# Antibody Fv designs against a Eubacteriales DUF2577 domain-containing protein

Target sequence (possibly one domain of the protein): MQRFINTLKQISENERQAALPMTICFGKVIALSPFRVQIDQKLVLTKEFFIVKSGVSASSFKVGDVLILFRNDGGQKYLVFDKKGAL

Starting Fv, numbered sequentially along each chain: VH: QVQLVESGPGLVQPSQSLSITCTVSGFSLTDYAVHWVRQSPGKGLEWLGVIYFNGVTFYNAAFISRLSITKDNSKSQVFFKMNSLQPNDTAVYYCDRRSSSDESKAYWGQGTLVTVSA VL: DVLMTQSPLSLPVSLGDQASISCRSSQTLDSPFFDTQVEWYLQKPGQSPKLLIYKVSNRSYGVPDRFSGSGSGTDFTLKISRVEAEDLGVYYCFQTSDDPLTFGGGTKLEIK

Predicted starting complex, target first:
Amino acid sequence: MQRFINTLKQISENERQAALPMTICFGKVIALSPFRVQIDQKLVLTKEFFIVKSGVSASSFKVGDVLILFRNDGGQKYLVFDKKGAL
Amino acid sequence: QVQLVESGPGLVQPSQSLSITCTVSGFSLTDYAVHWVRQSPGKGLEWLGVIYFNGVTFYNAAFISRLSITKDNSKSQVFFKMNSLQPNDTAVYYCDRRSSSDESKAYWGQGTLVTVSA
Amino acid sequence: DVLMTQSPLSLPVSLGDQASISCRSSQTLDSPFFDTQVEWYLQKPGQSPKLLIYKVSNRSYGVPDRFSGSGSGTDFTLKISRVEAEDLGVYYCFQTSDDPLTFGGGTKLEIK
């Protein structure tokens, strides 16, 4: 009985982790022409990797801005939520 | 008052490495990116790569296997290194400062001729 | 790679003529999000290229108003309303919207 319950718990945890659709991360705008955003020391993404809200214009961003990003499942696209504010 | 000046070897033997120094004045390398471009009779103007204010580099895929761009912010110098030169790499090499978004002026060095002998 | 094709290759003019130089990209450079990044340069013999136009239609500092840029999508144009002697040389278009950044092949503006 106890071994069976532990196996079910493990399966449920594995399914939950495999189903996680998004991760919050941050990116720094390093260029606007062409558009380049640095995610970490080794990862710089170009415009093809980003999804933006309707109505957001290029004037909304400056070099040095830190973006709040949602990375989709599989890490192929990043939704730009907004610029990171100061508290 | 913004100025970029390329200093290179002039002549390079085939299969050797090319090193060019771009010395800048009138601005800080911590504030601006520096791009590299070459010009040859056979291929015209070619963009080679860039080093950004924070040291991140981006290279033209055609050159990425043999190109390295670095800098020393305190010396106001950008270093261009290209390996395995061949005669068709003979060109005038430029460094330039471009705007990141809305700069109304670009600044180019005078260029340095690099000849790869046979 | 985005191919930038300029025409004509050579443009003979008389001083005072209007001149028009075309640049066509192999794919659209327009974006619903970013400004279209097409630049125009003039290179005189023995000199480095000088920026004339950025973002399709904006004149660089000190560039006379006889120079104008226009275009969208894949088609971009530089116009000179009245050609002067200092305007002679080779004109290049340049795109910075997509990697790698690419130049056109050049258009030589010369006296008839």

All structures and binding effects here are computer predictions, not measurements.

Candidate 1. The swap is light F33->L in CDR-L1, where the phenylalanine rests against target V52 and V56 and forms a backbone hydrogen bond with target A58. The ranking is essentially unchanged, and the starting design remains the running best. Leucine gives up V56 but keeps V52 and the backbone bond, so a ring seems dispensable here.

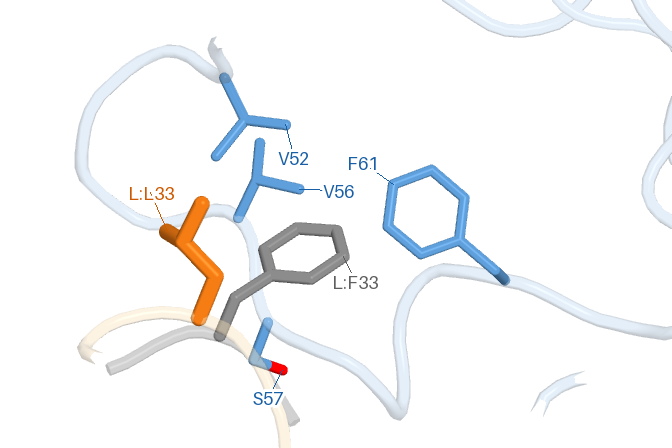
Light F33->L beside target V52, V56, S57 and F61, with the old side chain in gray, the new one in orange and target residues in blue. In every panel, a dashed line is a polar contact in that particular model; some don't hold up in repeat predictions, and the text doesn't count them.

Candidate 2. Heavy V56->S replaces a CDR-H2 valine that lies against I30 on a target strand. The swap is expected to hurt and is dropped. No reliable binding mode emerges, probably because a small polar serine covers isoleucine poorly.

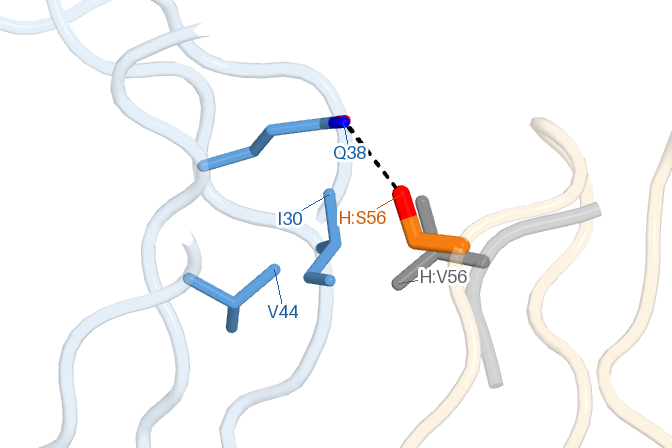
Heavy V56->S near target I30, Q38 and V44.

Candidate 3. The swaps are heavy F53->Y and light F33->Y, T96->S and D99->G. Heavy F53 touches target I30 and V63, and light F33 meets target V52, V56 and A58. In CDR-L3, T96 hydrogen-bonds to target S33, and D99 forms a salt bridge with target R36. This set ranks lower and is discarded. Its placement is uncertain; glycine's inability to pair with R36 is one possible cause.

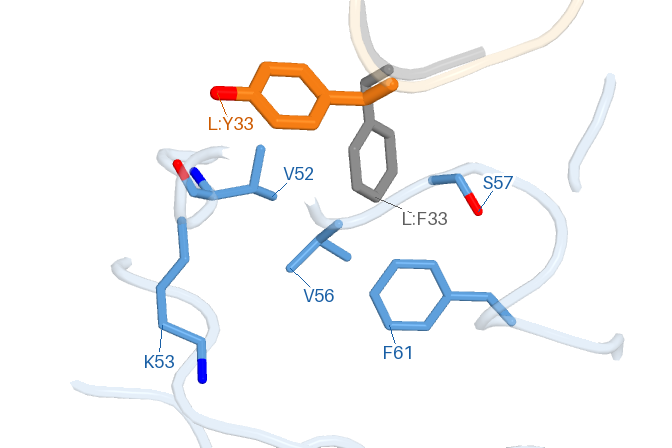
Light F33->Y, overlaid on the earlier pose, with target V52, K53, V56, S57 and F61.

Candidate 4. Light F34->L changes a ring touching target F35 and A58, while light T96->H changes a hydrogen-bond partner of target S33. The calculation strongly favors the pair, which becomes the running best. Light L34 contacts target F35 and K47, and light H96 keeps the bonds to S33. Light F33 gains target F35 and light D35 reaches target A58, though light S97 loses its backbone bond to target K47. CDR-L1 may fit more snugly, but neither swap can be credited alone.

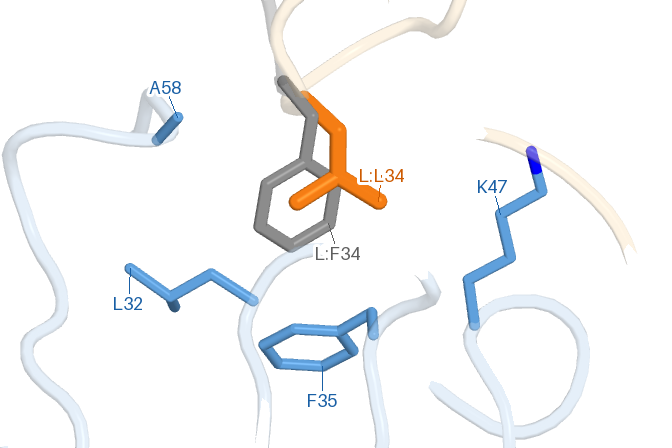
Light F34->L among target L32, F35, K47 and A58.

Candidate 5. This one combines heavy F58->Y and S101->T with light F33->N and D99->F. Heavy F58 lies against target R36 and V44, and heavy S101 grazes target L32 and V63. Light F33 now sits among target F35, V52 and F61, and light D99 pairs with target R36. By the model, the result is far less likely to bind, so it is set aside. No dependable pose is found. A polar asparagine in a hydrophobic patch and the missing acid are both suspects.

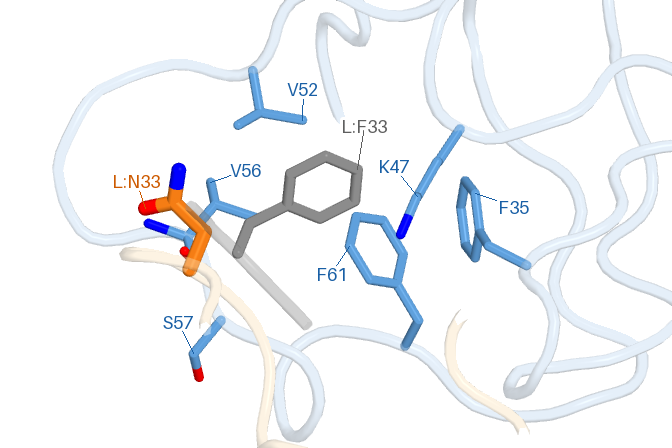
Light F33->N, overlaid on the earlier pose, with target F35, V52, V56 and F61.

Candidate 6. Heavy Y52->L replaces a CDR-H2 tyrosine that touches target A31 and R36 and hydrogen-bonds to the arginine. It ranks much lower and is not kept. The model cannot settle on a complex, plausibly because leucine offers R36 no polar partner.

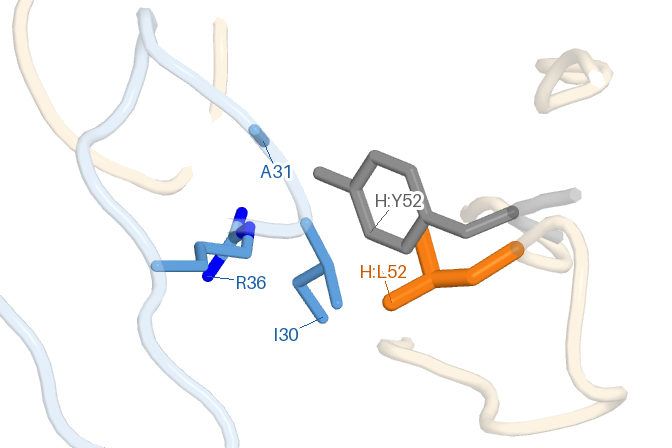
Heavy Y52->L, overlaid on the earlier pose, with target I30, A31 and R36.

Candidate 7. Heavy Y52->E alters the same tyrosine against target A31 and R36. The swap is predicted to boost binding and enters the running best. Glutamate forms a salt bridge with R36, and light D99 picks up contact with target P34. Together with the leucine result, this suggests that pairing with the arginine matters more than hydrophobic bulk.

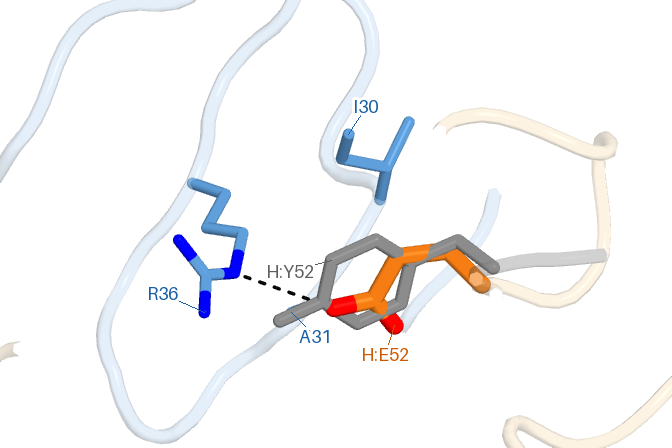
Heavy Y52->E next to target I30, A31 and R36.

Candidate 8. The swaps are heavy F58->H and S100->L, and light Q37->K and D98->E. The old residues touch, respectively, target R36 and V44, L32, S33, and K47, the last through a salt bridge. The calculation strongly disfavors this set, and the running best stands. Heavy H58 retains only R36, and heavy L100 meets V63 instead of L32. Light K37 and E98 keep the old partners. Leucine may be too bulky for this CDR-H3 position, but the contacts do not single out a cause.

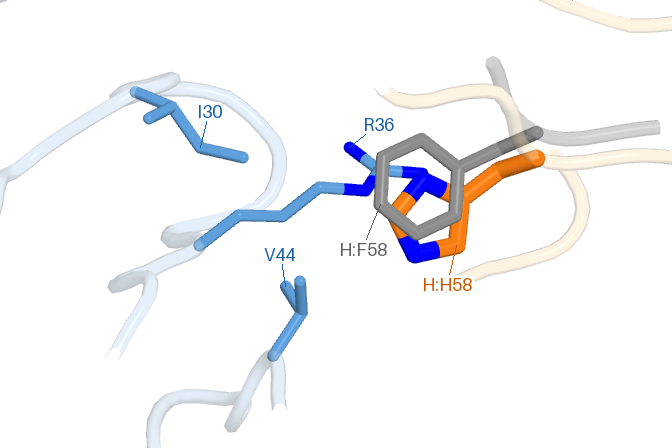
Heavy F58->H facing target I30, R36 and V44.

Candidate 9. Heavy F58->L and S100->T come with light D98->H and L101->R. The heavy residues contact target R36, V44 and L32, while light D98 pairs with target K47 and light L101 rests on target P34. The combination ranks far lower and is dropped. Its binding mode is unresolved. Removing an acid and adding an arginine may suit a surface bearing K47 and R36 poorly.

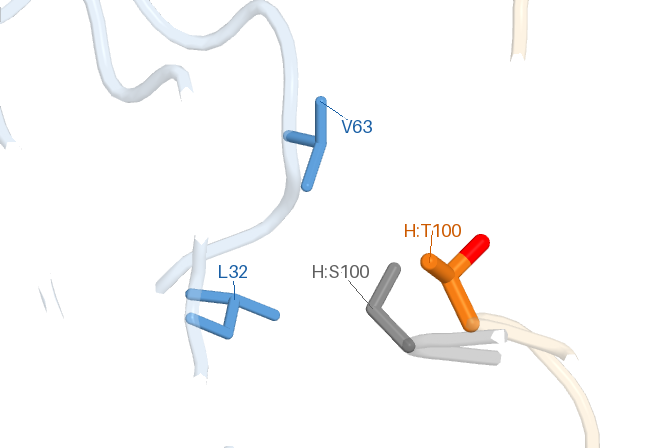
Heavy S100->T near target L32 and V63.

Candidate 10. Heavy F53->Y and light F33->W enlarge two rings, the first against target I30 and V63, the second against target F35, V52 and F61. Predicted binding hardly moves, and the running best stays. Both new rings keep the old contacts, including the backbone bond to target A58, while light D99 loses target P34. Both sites appear to have room for a larger aromatic.

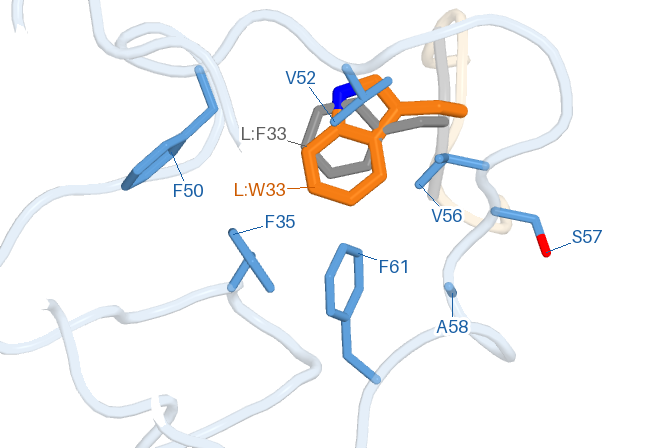
Light F33->W among target F35, V52, V56, A58 and F61.

Candidate 11. The swaps are heavy F53->Y, N54->Y and S100->N, plus light S97->K. Heavy F53 touches target I30 and V63, heavy N54 hydrogen-bonds to target Q38, and heavy S100 meets target L32. Light S97 only brushes target S33, P34 and K47. The set is expected to hurt badly and is discarded. No trustworthy pose results. Since heavy Y53 is tolerated in candidate 10, likelier causes include disturbing the Q38 bond or placing a lysine near K47.

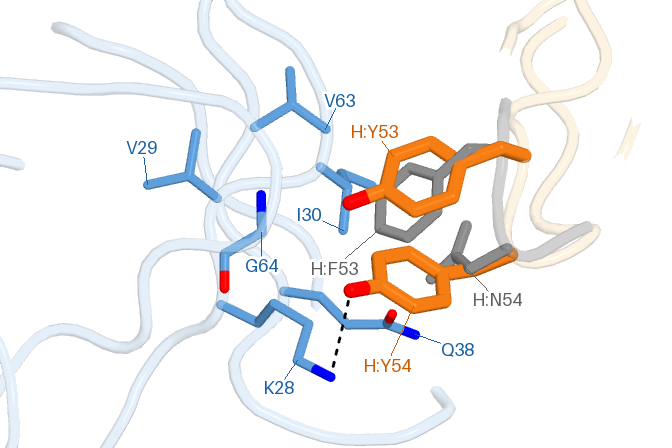
Heavy F53->Y and N54->Y with target K28, I30, Q38 and V63.

Candidate 12. Heavy F53->M exchanges the ring spanning target I30 and V63 for a flexible side chain. The model rates it less likely to bind, and it is not kept. Methionine holds V63 but loses I30, suggesting that a broad ring is better at covering both.

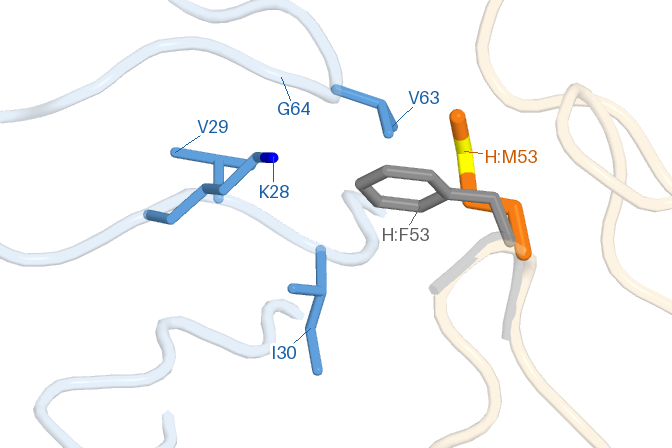
Heavy F53->M with target V29, I30, V63 and G64.

Candidate 13. Heavy F53->Y and light F33->W return, joined by heavy F58->I and light Q37->H. The first two positions face target I30 and V63 and the patch around target F35. Heavy F58 contacts target R36 and V44, and light Q37 touches target S33. This candidate ranks higher and takes over as the running best. Light W33 adds target V56 and S57, heavy I58 keeps only R36, and heavy Y53 and light H37 retain the old partners. Light H96 loses its backbone bond to S33, and light D99 loses target P34. As the two larger rings were neutral in candidate 10, the gain probably involves heavy I58, light H37 or their interplay with those rings.

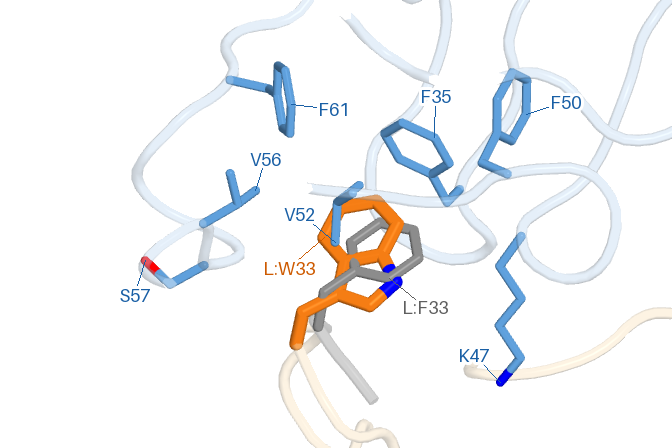
Light F33->W with target F35, V52, V56, S57 and F61.

Candidate 14. Heavy V56->A accompanies light L34->A, H96->Q and D99->T. Heavy V56 covers target I30, and light L34 touches target F35, K47 and A58. Light H96 bonds to target S33, and light D99 pairs with target R36. The set is predicted to diminish binding sharply and is dropped. The model finds no convincing placement, perhaps because two hydrophobic side chains shrink just as a salt bridge is removed.

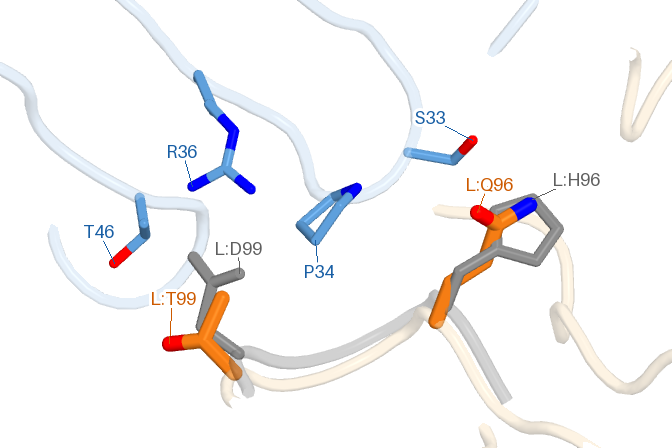
Light D99->T and H96->Q, overlaid on the earlier pose, with target S33, P34, R36 and T46.

Candidate 15. Light D98->E lengthens the acid paired with K47 on a target helix. It ranks about level with the running best, which is retained. The salt bridge persists, and light S97 regains its backbone bond to K47. Either acid seems to serve, so this swap is unlikely to explain candidate 8.

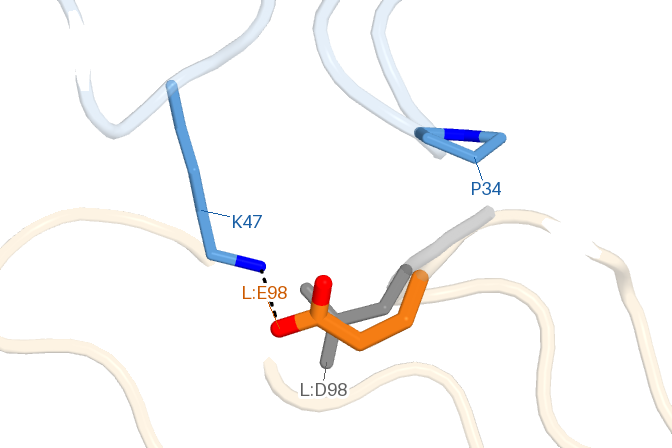
Light D98->E beside target P34 and K47.

Candidate 16. Heavy N54->R replaces the hydrogen-bond partner of target Q38. It is heavily disfavored by the calculation and is not adopted. No reliable complex emerges. Arginine may be too large for the site, like the tyrosine in candidate 11, and its charge may be unwelcome near target K28.

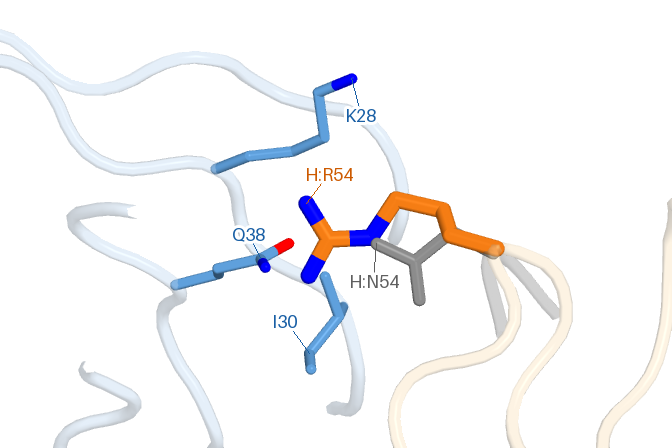
Heavy N54->R, overlaid on the earlier pose, with target K28, I30 and Q38.

The best design overall is candidate 13, which ranks far higher than the start and has a confidently predicted interface. It carries heavy Y52->E, F53->Y and F58->I, and light F33->W, F34->L, Q37->H and T96->H.

Final sequence: VH: QVQLVESGPGLVQPSQSLSITCTVSGFSLTDYAVHWVRQSPGKGLEWLGVIEYNGVTIYNAAFISRLSITKDNSKSQVFFKMNSLQPNDTAVYYCDRRSSSDESKAYWGQGTLVTVSA VL: DVLMTQSPLSLPVSLGDQASISCRSSQTLDSPWLDTHVEWYLQKPGQSPKLLIYKVSNRSYGVPDRFSGSGSGTDFTLKISRVEAEDLGVYYCFQHSDDPLTFGGGTKLEIK

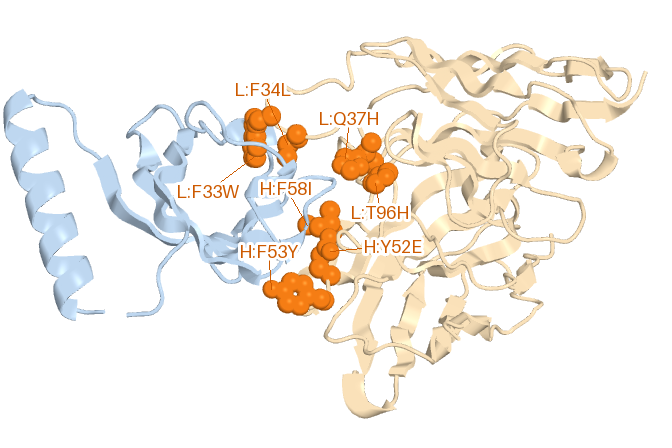
The final complex, with the target in pale blue, the binder in pale orange and side chains that differ from the start as orange spheres.

The predictions favor acids facing this target's basic residues: heavy E52 and light D99 at R36, and aspartate or glutamate at light 98 for K47. They also favor hydrophobic cover for two patches. Target I30 and V63 take an aromatic at heavy 53, with valine at heavy 56 also on I30. The patch around target F35, V52 and F61 takes a sizeable hydrophobic residue at light 33, whose backbone bonds to target A58, with leucine beside it at light 34. Heavy N54 supplies a compact hydrogen-bond partner for target Q38. The best design also places light H37 and H96 at target S33, light L101 on P34, heavy I58 on R36 and heavy S100 on L32, though none of these is tested alone.

The single swaps argue against leucine at heavy 52, methionine at heavy 53, arginine at heavy 54 and serine at heavy 56. With less certainty, since the evidence comes from combined swaps, the predictions also disfavor removing the CDR-L3 acids, adding positive charge to that loop or enlarging heavy S100.